Q: The target is 30S ribosomal protein S17 from a Thermoproteota archaeon: MSSAERPKYEVKVIRLERAVRTRKEVKEKVKEMLGSSVVRKFSKDAVDCPVLGKRVSFVECYVCPNFIRRFKGVVHCRGEPISSSEE

The starting binder is a nanobody: ELQLVESGGGLVQAGGSLTVSCAASGFTDNIDYIGWSRQAPGKERELVAMIKNDGEIFYADTVEGRFTISRDNAKNTLYLQMNSLKPEDTAMYYCVAGERYRRGGRAIFYKYWGQGTQVTVSG

Where do they meet?

A: At a hydrophobic surface that includes target M33, L34, V38, F42, Y62 and F67, flanked by charged residues such as R69, R70, R78 and E80. All structures and binding effects here are predicted from computer models, not measured. Numbering is sequential along each chain, rather than by an antibody scheme.

Q: The first round swaps binder Y to L at position 101 and K to Y at 111, in CDR3. Y101 has no steady contact; K111 lies against target M33 and hydrogen-bonds to the E32 backbone. Does this bring stronger binding than the starting baseline?

A: No, predicted binding weakens, and no reliable pose emerges. Losing the lysine's hydrogen bond may matter, though either swap could be responsible.

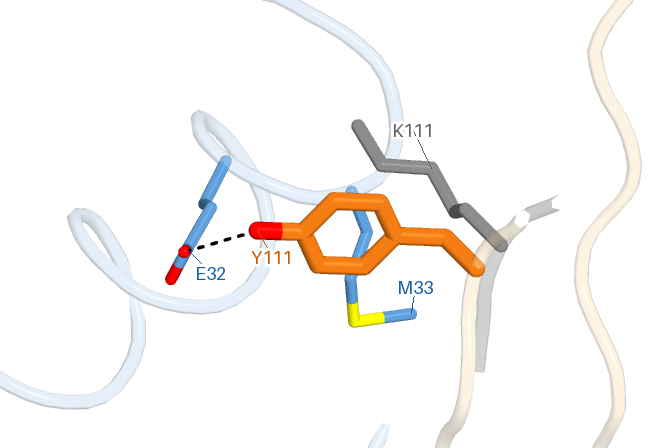
K to Y at 111 beside target E32 and M33, with the old side chain gray, the new orange and the target blue. Throughout, dashed lines are the polar contacts of just the one model drawn; a bond that most other predictions lack is treated as absent in the text.

Q: Next come D to K at 54 in CDR2 and F to E at 109 in CDR3. D54 touches target F71; F109 sits against target K29, M33, Y62 and V63. Does the pair weaken or strengthen binding?

A: It weakens predicted binding and leaves the pose uncertain. Glutamate probably pays a price for shedding water in that largely greasy patch.

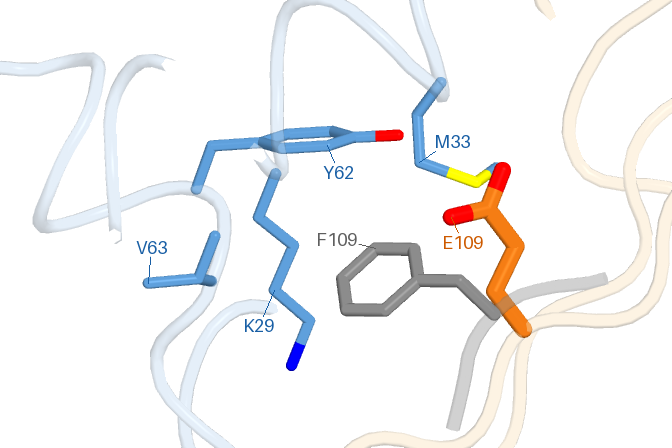
F to E at 109, overlaid on the earlier pose, with target K29, M33, Y62 and V63.

Q: Take D to I at 54, beside target F71, with R to Q at 102 in CDR3. R102 salt-bridges to target E80 but lies against the similarly charged R78. Is this variant worse?

A: Yes, it is predicted to be far worse, with no dependable placement. Glutamine removes the repulsion but also the salt bridge, perhaps offering little in exchange.

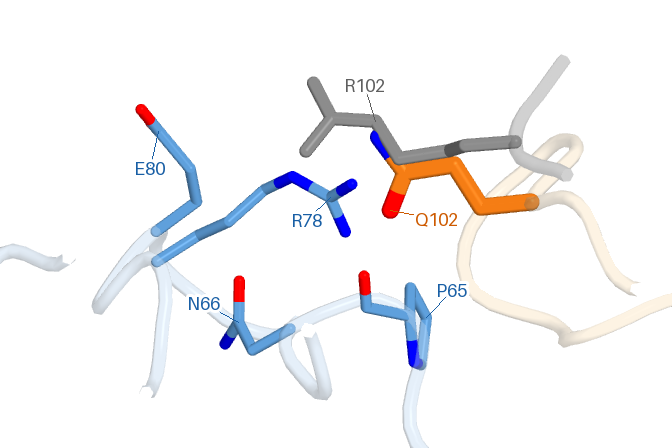
R to Q at 102 near target P65, R78 and E80.

Q: What about R to E at 102, by target R78 and E80, and F to H at 109, on the patch around target M33? Does binding get stronger?

A: No, computed binding falls sharply, and the pose is unresolved. Glutamate could attract target R78 yet repel E80, while histidine offers less hydrophobic surface than phenylalanine.

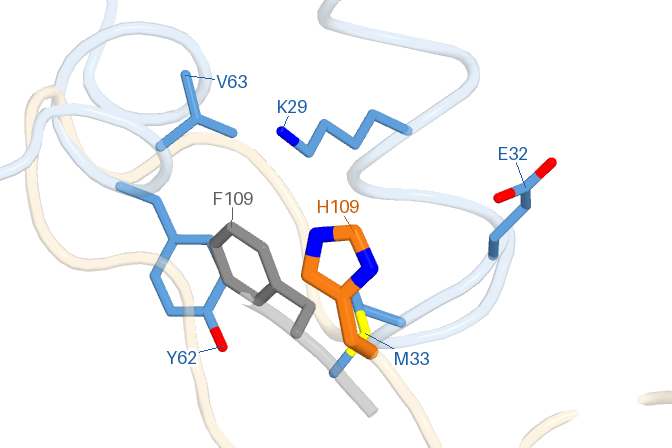
F to H at 109, overlaid on the earlier pose, with target K29, M33, Y62 and V63.

Q: Now Y to M at 33 in CDR1, and A to Y at 107 in CDR3. Binder Y33 hydrogen-bonds to the target M33 backbone and contacts L34; binder A107 grazes target K29 and V63 through P65. Weaker or stronger?

A: Much weaker in the prediction, without a trustworthy pose. Methionine cannot donate the tyrosine's hydrogen bond, and a ring at 107 may crowd the loop.

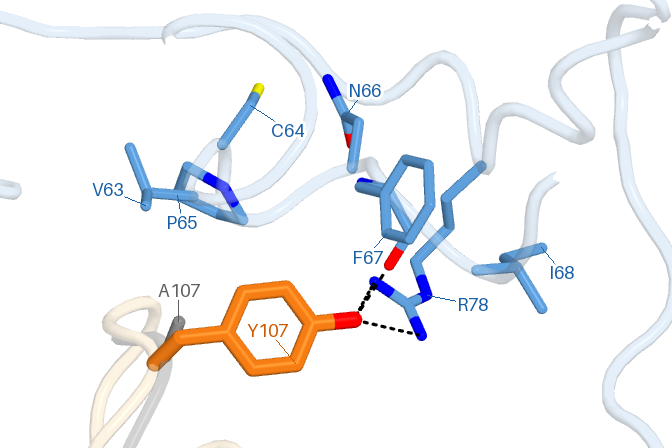
A to Y at 107 near target V63, C64, P65 and F67.

Q: In CDR3, R100 hydrogen-bonds to the backbone of target Y62, C64 and F67, and R106 brushes target P65. Is a variant with R to N at 100 and R to Y at 106 worse?

A: Yes, far worse as modelled, and its placement is unclear. Asparagine is probably too short to reproduce arginine's backbone bonds.

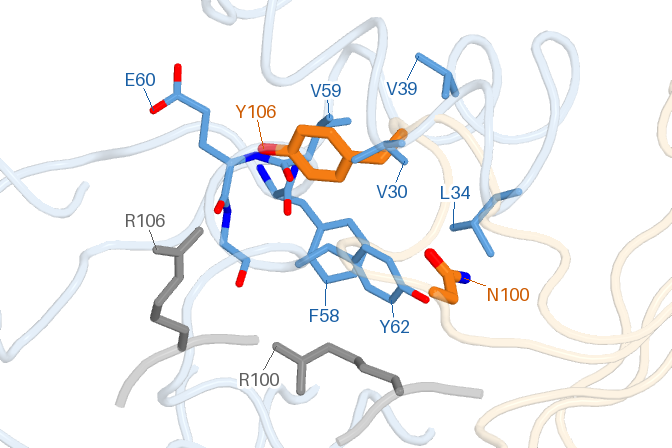
R to N at 100 and R to Y at 106, overlaid on the earlier pose, with target residues including L34, C61 and Y62.

Q: In CDR2, K52 skims target Y62 and N53 has no lasting contact. Do K to M at 52 and N to D at 53 bring stronger binding?

A: Yes, stronger binding is predicted, and this becomes the baseline. M52 still only skims target Y62 and D53 has no steady partner, though binder K111 gains a hydrogen bond to the target M33 backbone. The local contacts explain little; a less positive loop may suit the arginine-rich target surface.

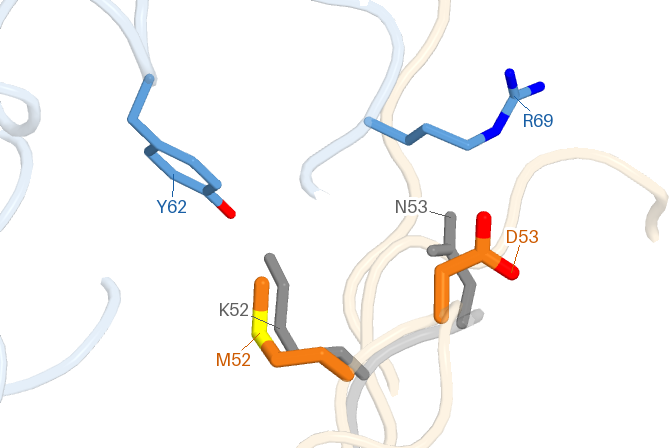
K to M at 52 and N to D at 53, with target Y62 and R69.

Q: Consider D to Y at 54, against target F71, and F to N at 109, against target K29, M33, Y62 and V63. Does binding weaken or strengthen?

A: It weakens in the model. Y54 contacts target M1, R69 and F71 and hydrogen-bonds to R69 and the S2 backbone, but N109 retains only target M33. The lost aromatic packing plausibly outweighs those additions.

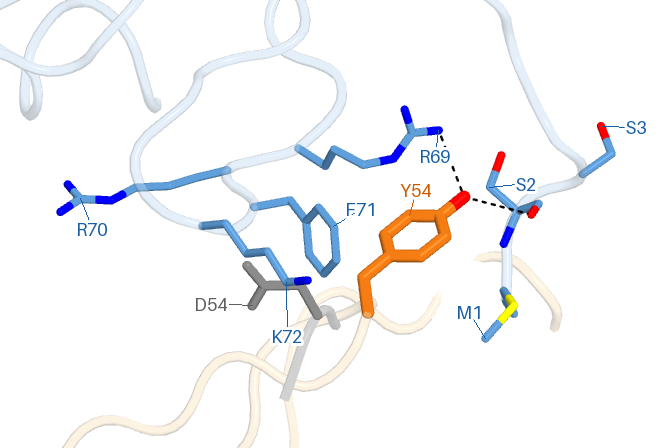
D to Y at 54 among target M1, S2, R69 and F71.

Q: This round has R to V at 100 and A to Y at 107. R100 bonds to the target backbone around Y62, and A107 lightly meets target V63 through P65. Is the variant worse?

A: Yes, it is predicted to be worse. V100 merely grazes target M33 and Y62, while Y107 rests against target K29, M33 and V63. Binder R102 leaves target R78 and E80 for F67 and the Y62 backbone, apparently an incomplete substitute for R100.

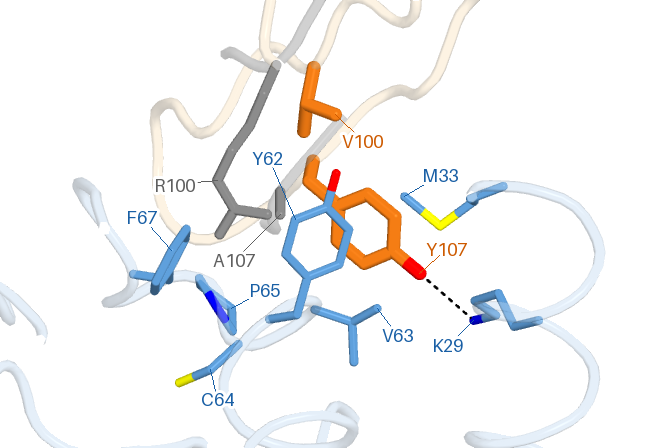
R to V at 100 and A to Y at 107, with target K29, M33, Y62 and V63.

Q: Binder D32, in CDR1, hydrogen-bonds to target Y62, which binder F109 also touches. Do D to F at 32 and F to V at 109 strengthen binding?

A: No, expected binding drops steeply, with no settled pose. Phenylalanine cannot keep that hydrogen bond, and valine likely covers too little of the hydrophobic patch.

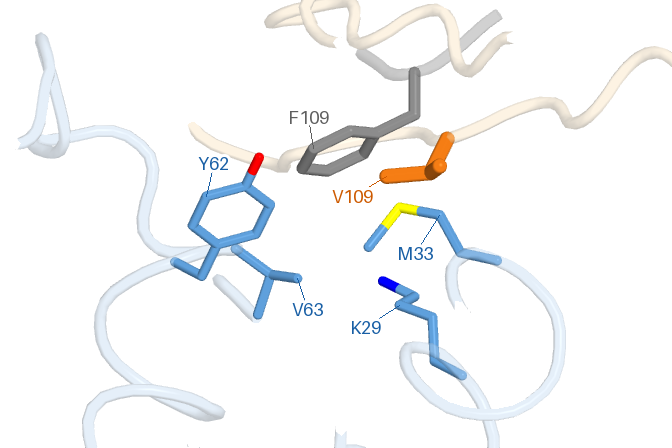
F to V at 109 with target K29, M33, Y62 and V63.

Q: Next are G to L at 98 and R to Y at 102, in CDR3. G98 has no consistent contact, and R102 sits by target R78 and E80. Weaker or stronger?

A: Stronger, by prediction, and both swaps join the baseline. L98 meets target M33, and Y102 lies against target P65 and R78. New hydrophobic contact and relief from charge repulsion may outweigh the lost salt bridge. Binder F109 also lets go of target Y62 and V63, and binder K111 stops leaning on target M33.

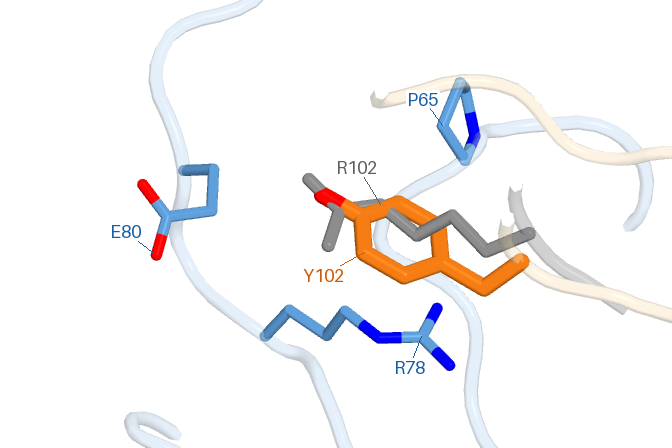
R to Y at 102 with target P65, R78 and E80.

Q: Then Y to W at 102, now on target P65 and R78, and F to I at 109, now on target M33. Is that worse?

A: Yes, computed binding is much worse, and the arrangement is uncertain. Tryptophan may be too bulky, or branched isoleucine may fit poorly where a flat ring sits.

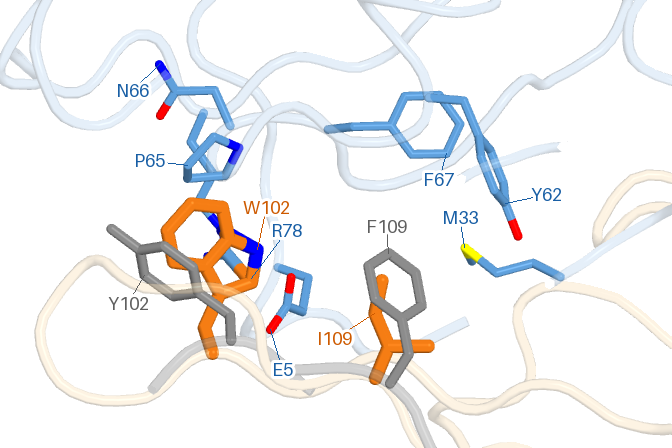
Y to W at 102 and F to I at 109, with target M33, Y62, P65 and R78.

Q: Binder M52 just reaches target Y62, and binder A107 brushes target V63 through P65. Do M to K at 52 and A to F at 107 bring stronger binding?

A: No, predicted binding weakens greatly. K52 still grazes target Y62, and F107 settles against target K29, M33 and V63, so the contacts don't explain the loss. The restored positive charge or strain in CDR3 might.

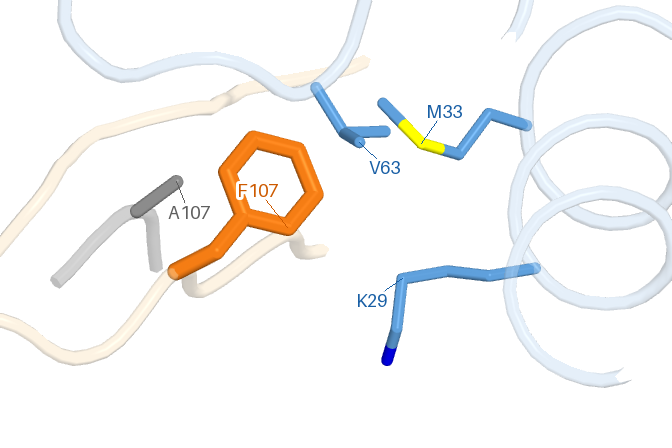
A to F at 107, the old binder overlaid on the new pose, with target K29, M33 and V63.

Q: In CDR2, D54 contacts target F71, and F58 contacts target V38 and F42. Do D to G at 54 and F to L at 58 weaken or strengthen binding?

A: They strengthen modelled binding and are carried forward. L58 keeps both partners, while G54 only skims target R70 and F71. Binder M52 now reaches target F42, and binder D53 reaches target R69, suggesting that smaller side chains let the loop settle closer.

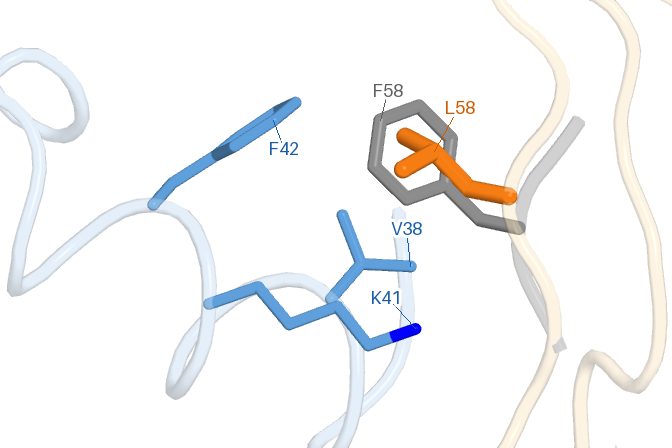
F to L at 58 with target V38, K41 and F42.

Q: Take Y to H at 33 and R to Y at 106. Binder Y33 touches target M33 and L34 and bonds to the M33 backbone; binder R106 grazes target P65 and E87. Is this worse than the new baseline?

A: Yes, worse in the prediction. H33 makes only glancing contact with target L34 and Y62, as Y106 does with target P65. Binder M50, D53 and L58 also lose packing, so the longer tyrosine at 33 may help seat CDR2.

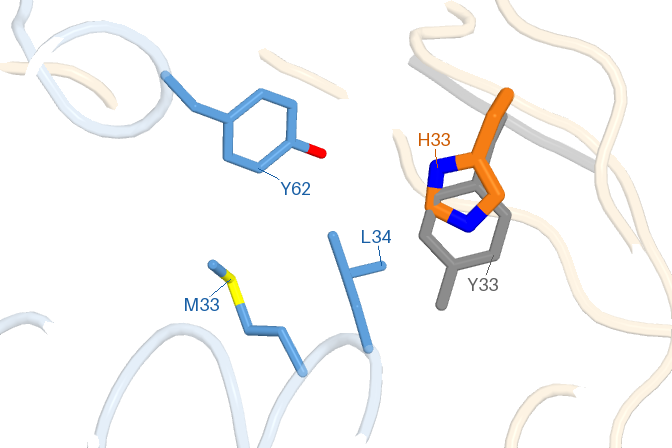
Y to H at binder position 33 with target M33, L34 and Y62.

Q: Binder M52 rests on target F42 and Y62, and binder F109 on target K29 and M33. Do M to E at 52 and F to E at 109 improve binding?

A: No, predicted binding is far weaker, with no convincing pose. Both swaps put charge against largely nonpolar surfaces, which is probably costly.

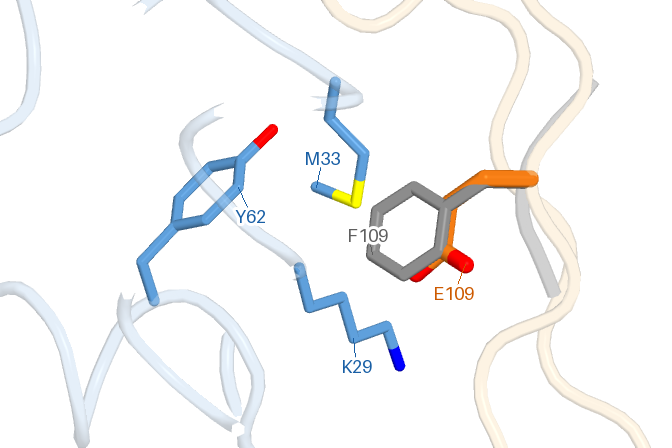
F to E at 109 with target K29, M33 and Y62.

Q: What of G to D at 54, which skims target R70 and F71, and Y to R at 102, which lies on target P65 and R78? Weaker or stronger?

A: Far weaker, as computed. D54 regains target F71, and R102 regains both the bridge to target E80 and the like-charge encounter with R78. Binder M52 loses target F42, and binder D53 loses its salt bridge to target R69. That fits the idea that glycine helps its neighbours engage, though the arginine may share the blame.

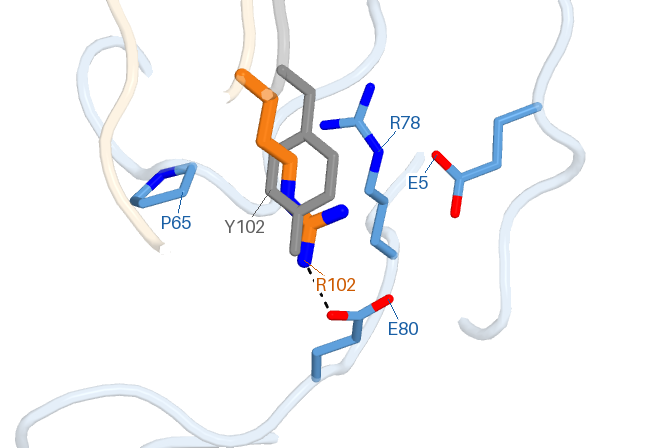
Y to R at 102 with target P65, R78 and E80.

Q: In CDR3, G105 and R106 both brush target P65, and R106 also brushes target E87. Is a variant with G to E at 105 and R to Y at 106 worse?

A: Yes, far worse by prediction. Both new residues still graze target P65, and binder F109 regains target Y62, so contacts offer little explanation. The loop may need glycine's flexibility, or the more negative charge may repel target E87.

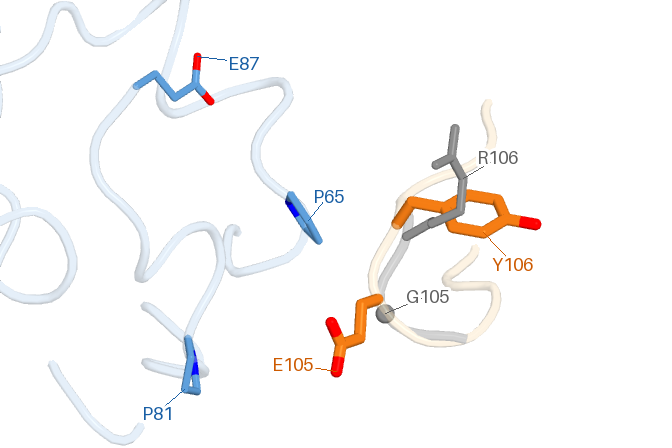
G to E at 105 and R to Y at 106, with target P65, P81 and E87.

Q: Binder R100 bonds to the target Y62 backbone and contacts F67; binder Y102 covers target P65 and R78. Do R to Y at 100 and Y to D at 102 bring stronger binding?

A: No, modelled binding weakens severely, and no pose is dependable. Tyrosine probably cannot mimic arginine's backbone bonding, and aspartate lacks a ring to lay against proline.

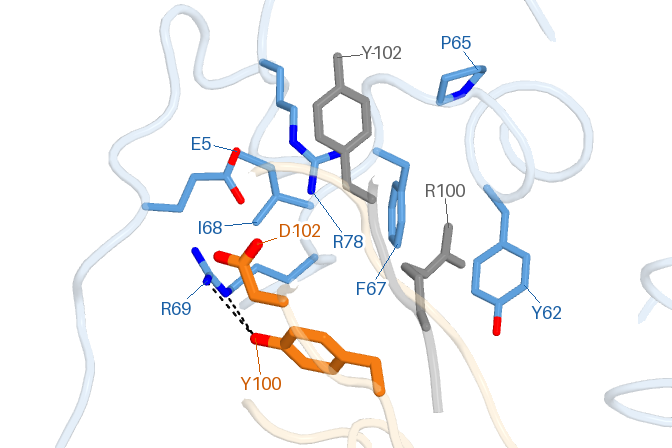
R to Y at 100 and Y to D at 102, with target Y62, P65, F67 and R78.

Q: Which design comes out best overall?

A: The one carrying M52, D53, G54, L58, L98 and Y102, which has a confidently modelled interface and is predicted to bind far better than the start: ELQLVESGGGLVQAGGSLTVSCAASGFTDNIDYIGWSRQAPGKERELVAMIMDGGEILYADTVEGRFTISRDNAKNTLYLQMNSLKPEDTAMYYCVALERYYRGGRAIFYKYWGQGTQVTVSG

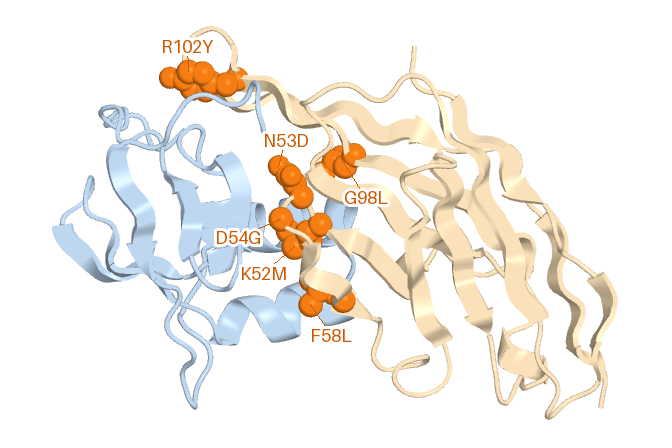
The final complex, target pale blue and binder pale orange, with side chains that differ from the start as orange spheres.

Q: What does this target want from a binder?

A: The predictions favor a hydrophobic centre: binder Y33, L47, M50, L98 and F109 over target M33 and L34, and binder M52 and L58 over target F42. They also favor hydrogen bonds from binder Y33, R100 and K111 to the target backbone, and between binder D32 and target Y62. At the rim, acidic binder D53, E56, D61 and E64 pair with target R69, R70, R40 and K41 respectively, with glycine at binder position 54 and a neutral tyrosine at 102 facing target P65 and R78.

They disfavor variants that replace binder Y33, R100 or F109, put rings at 106 or 107, or bring charge onto the hydrophobic centre. Every round pairs two swaps, so each single-position lesson remains an inference.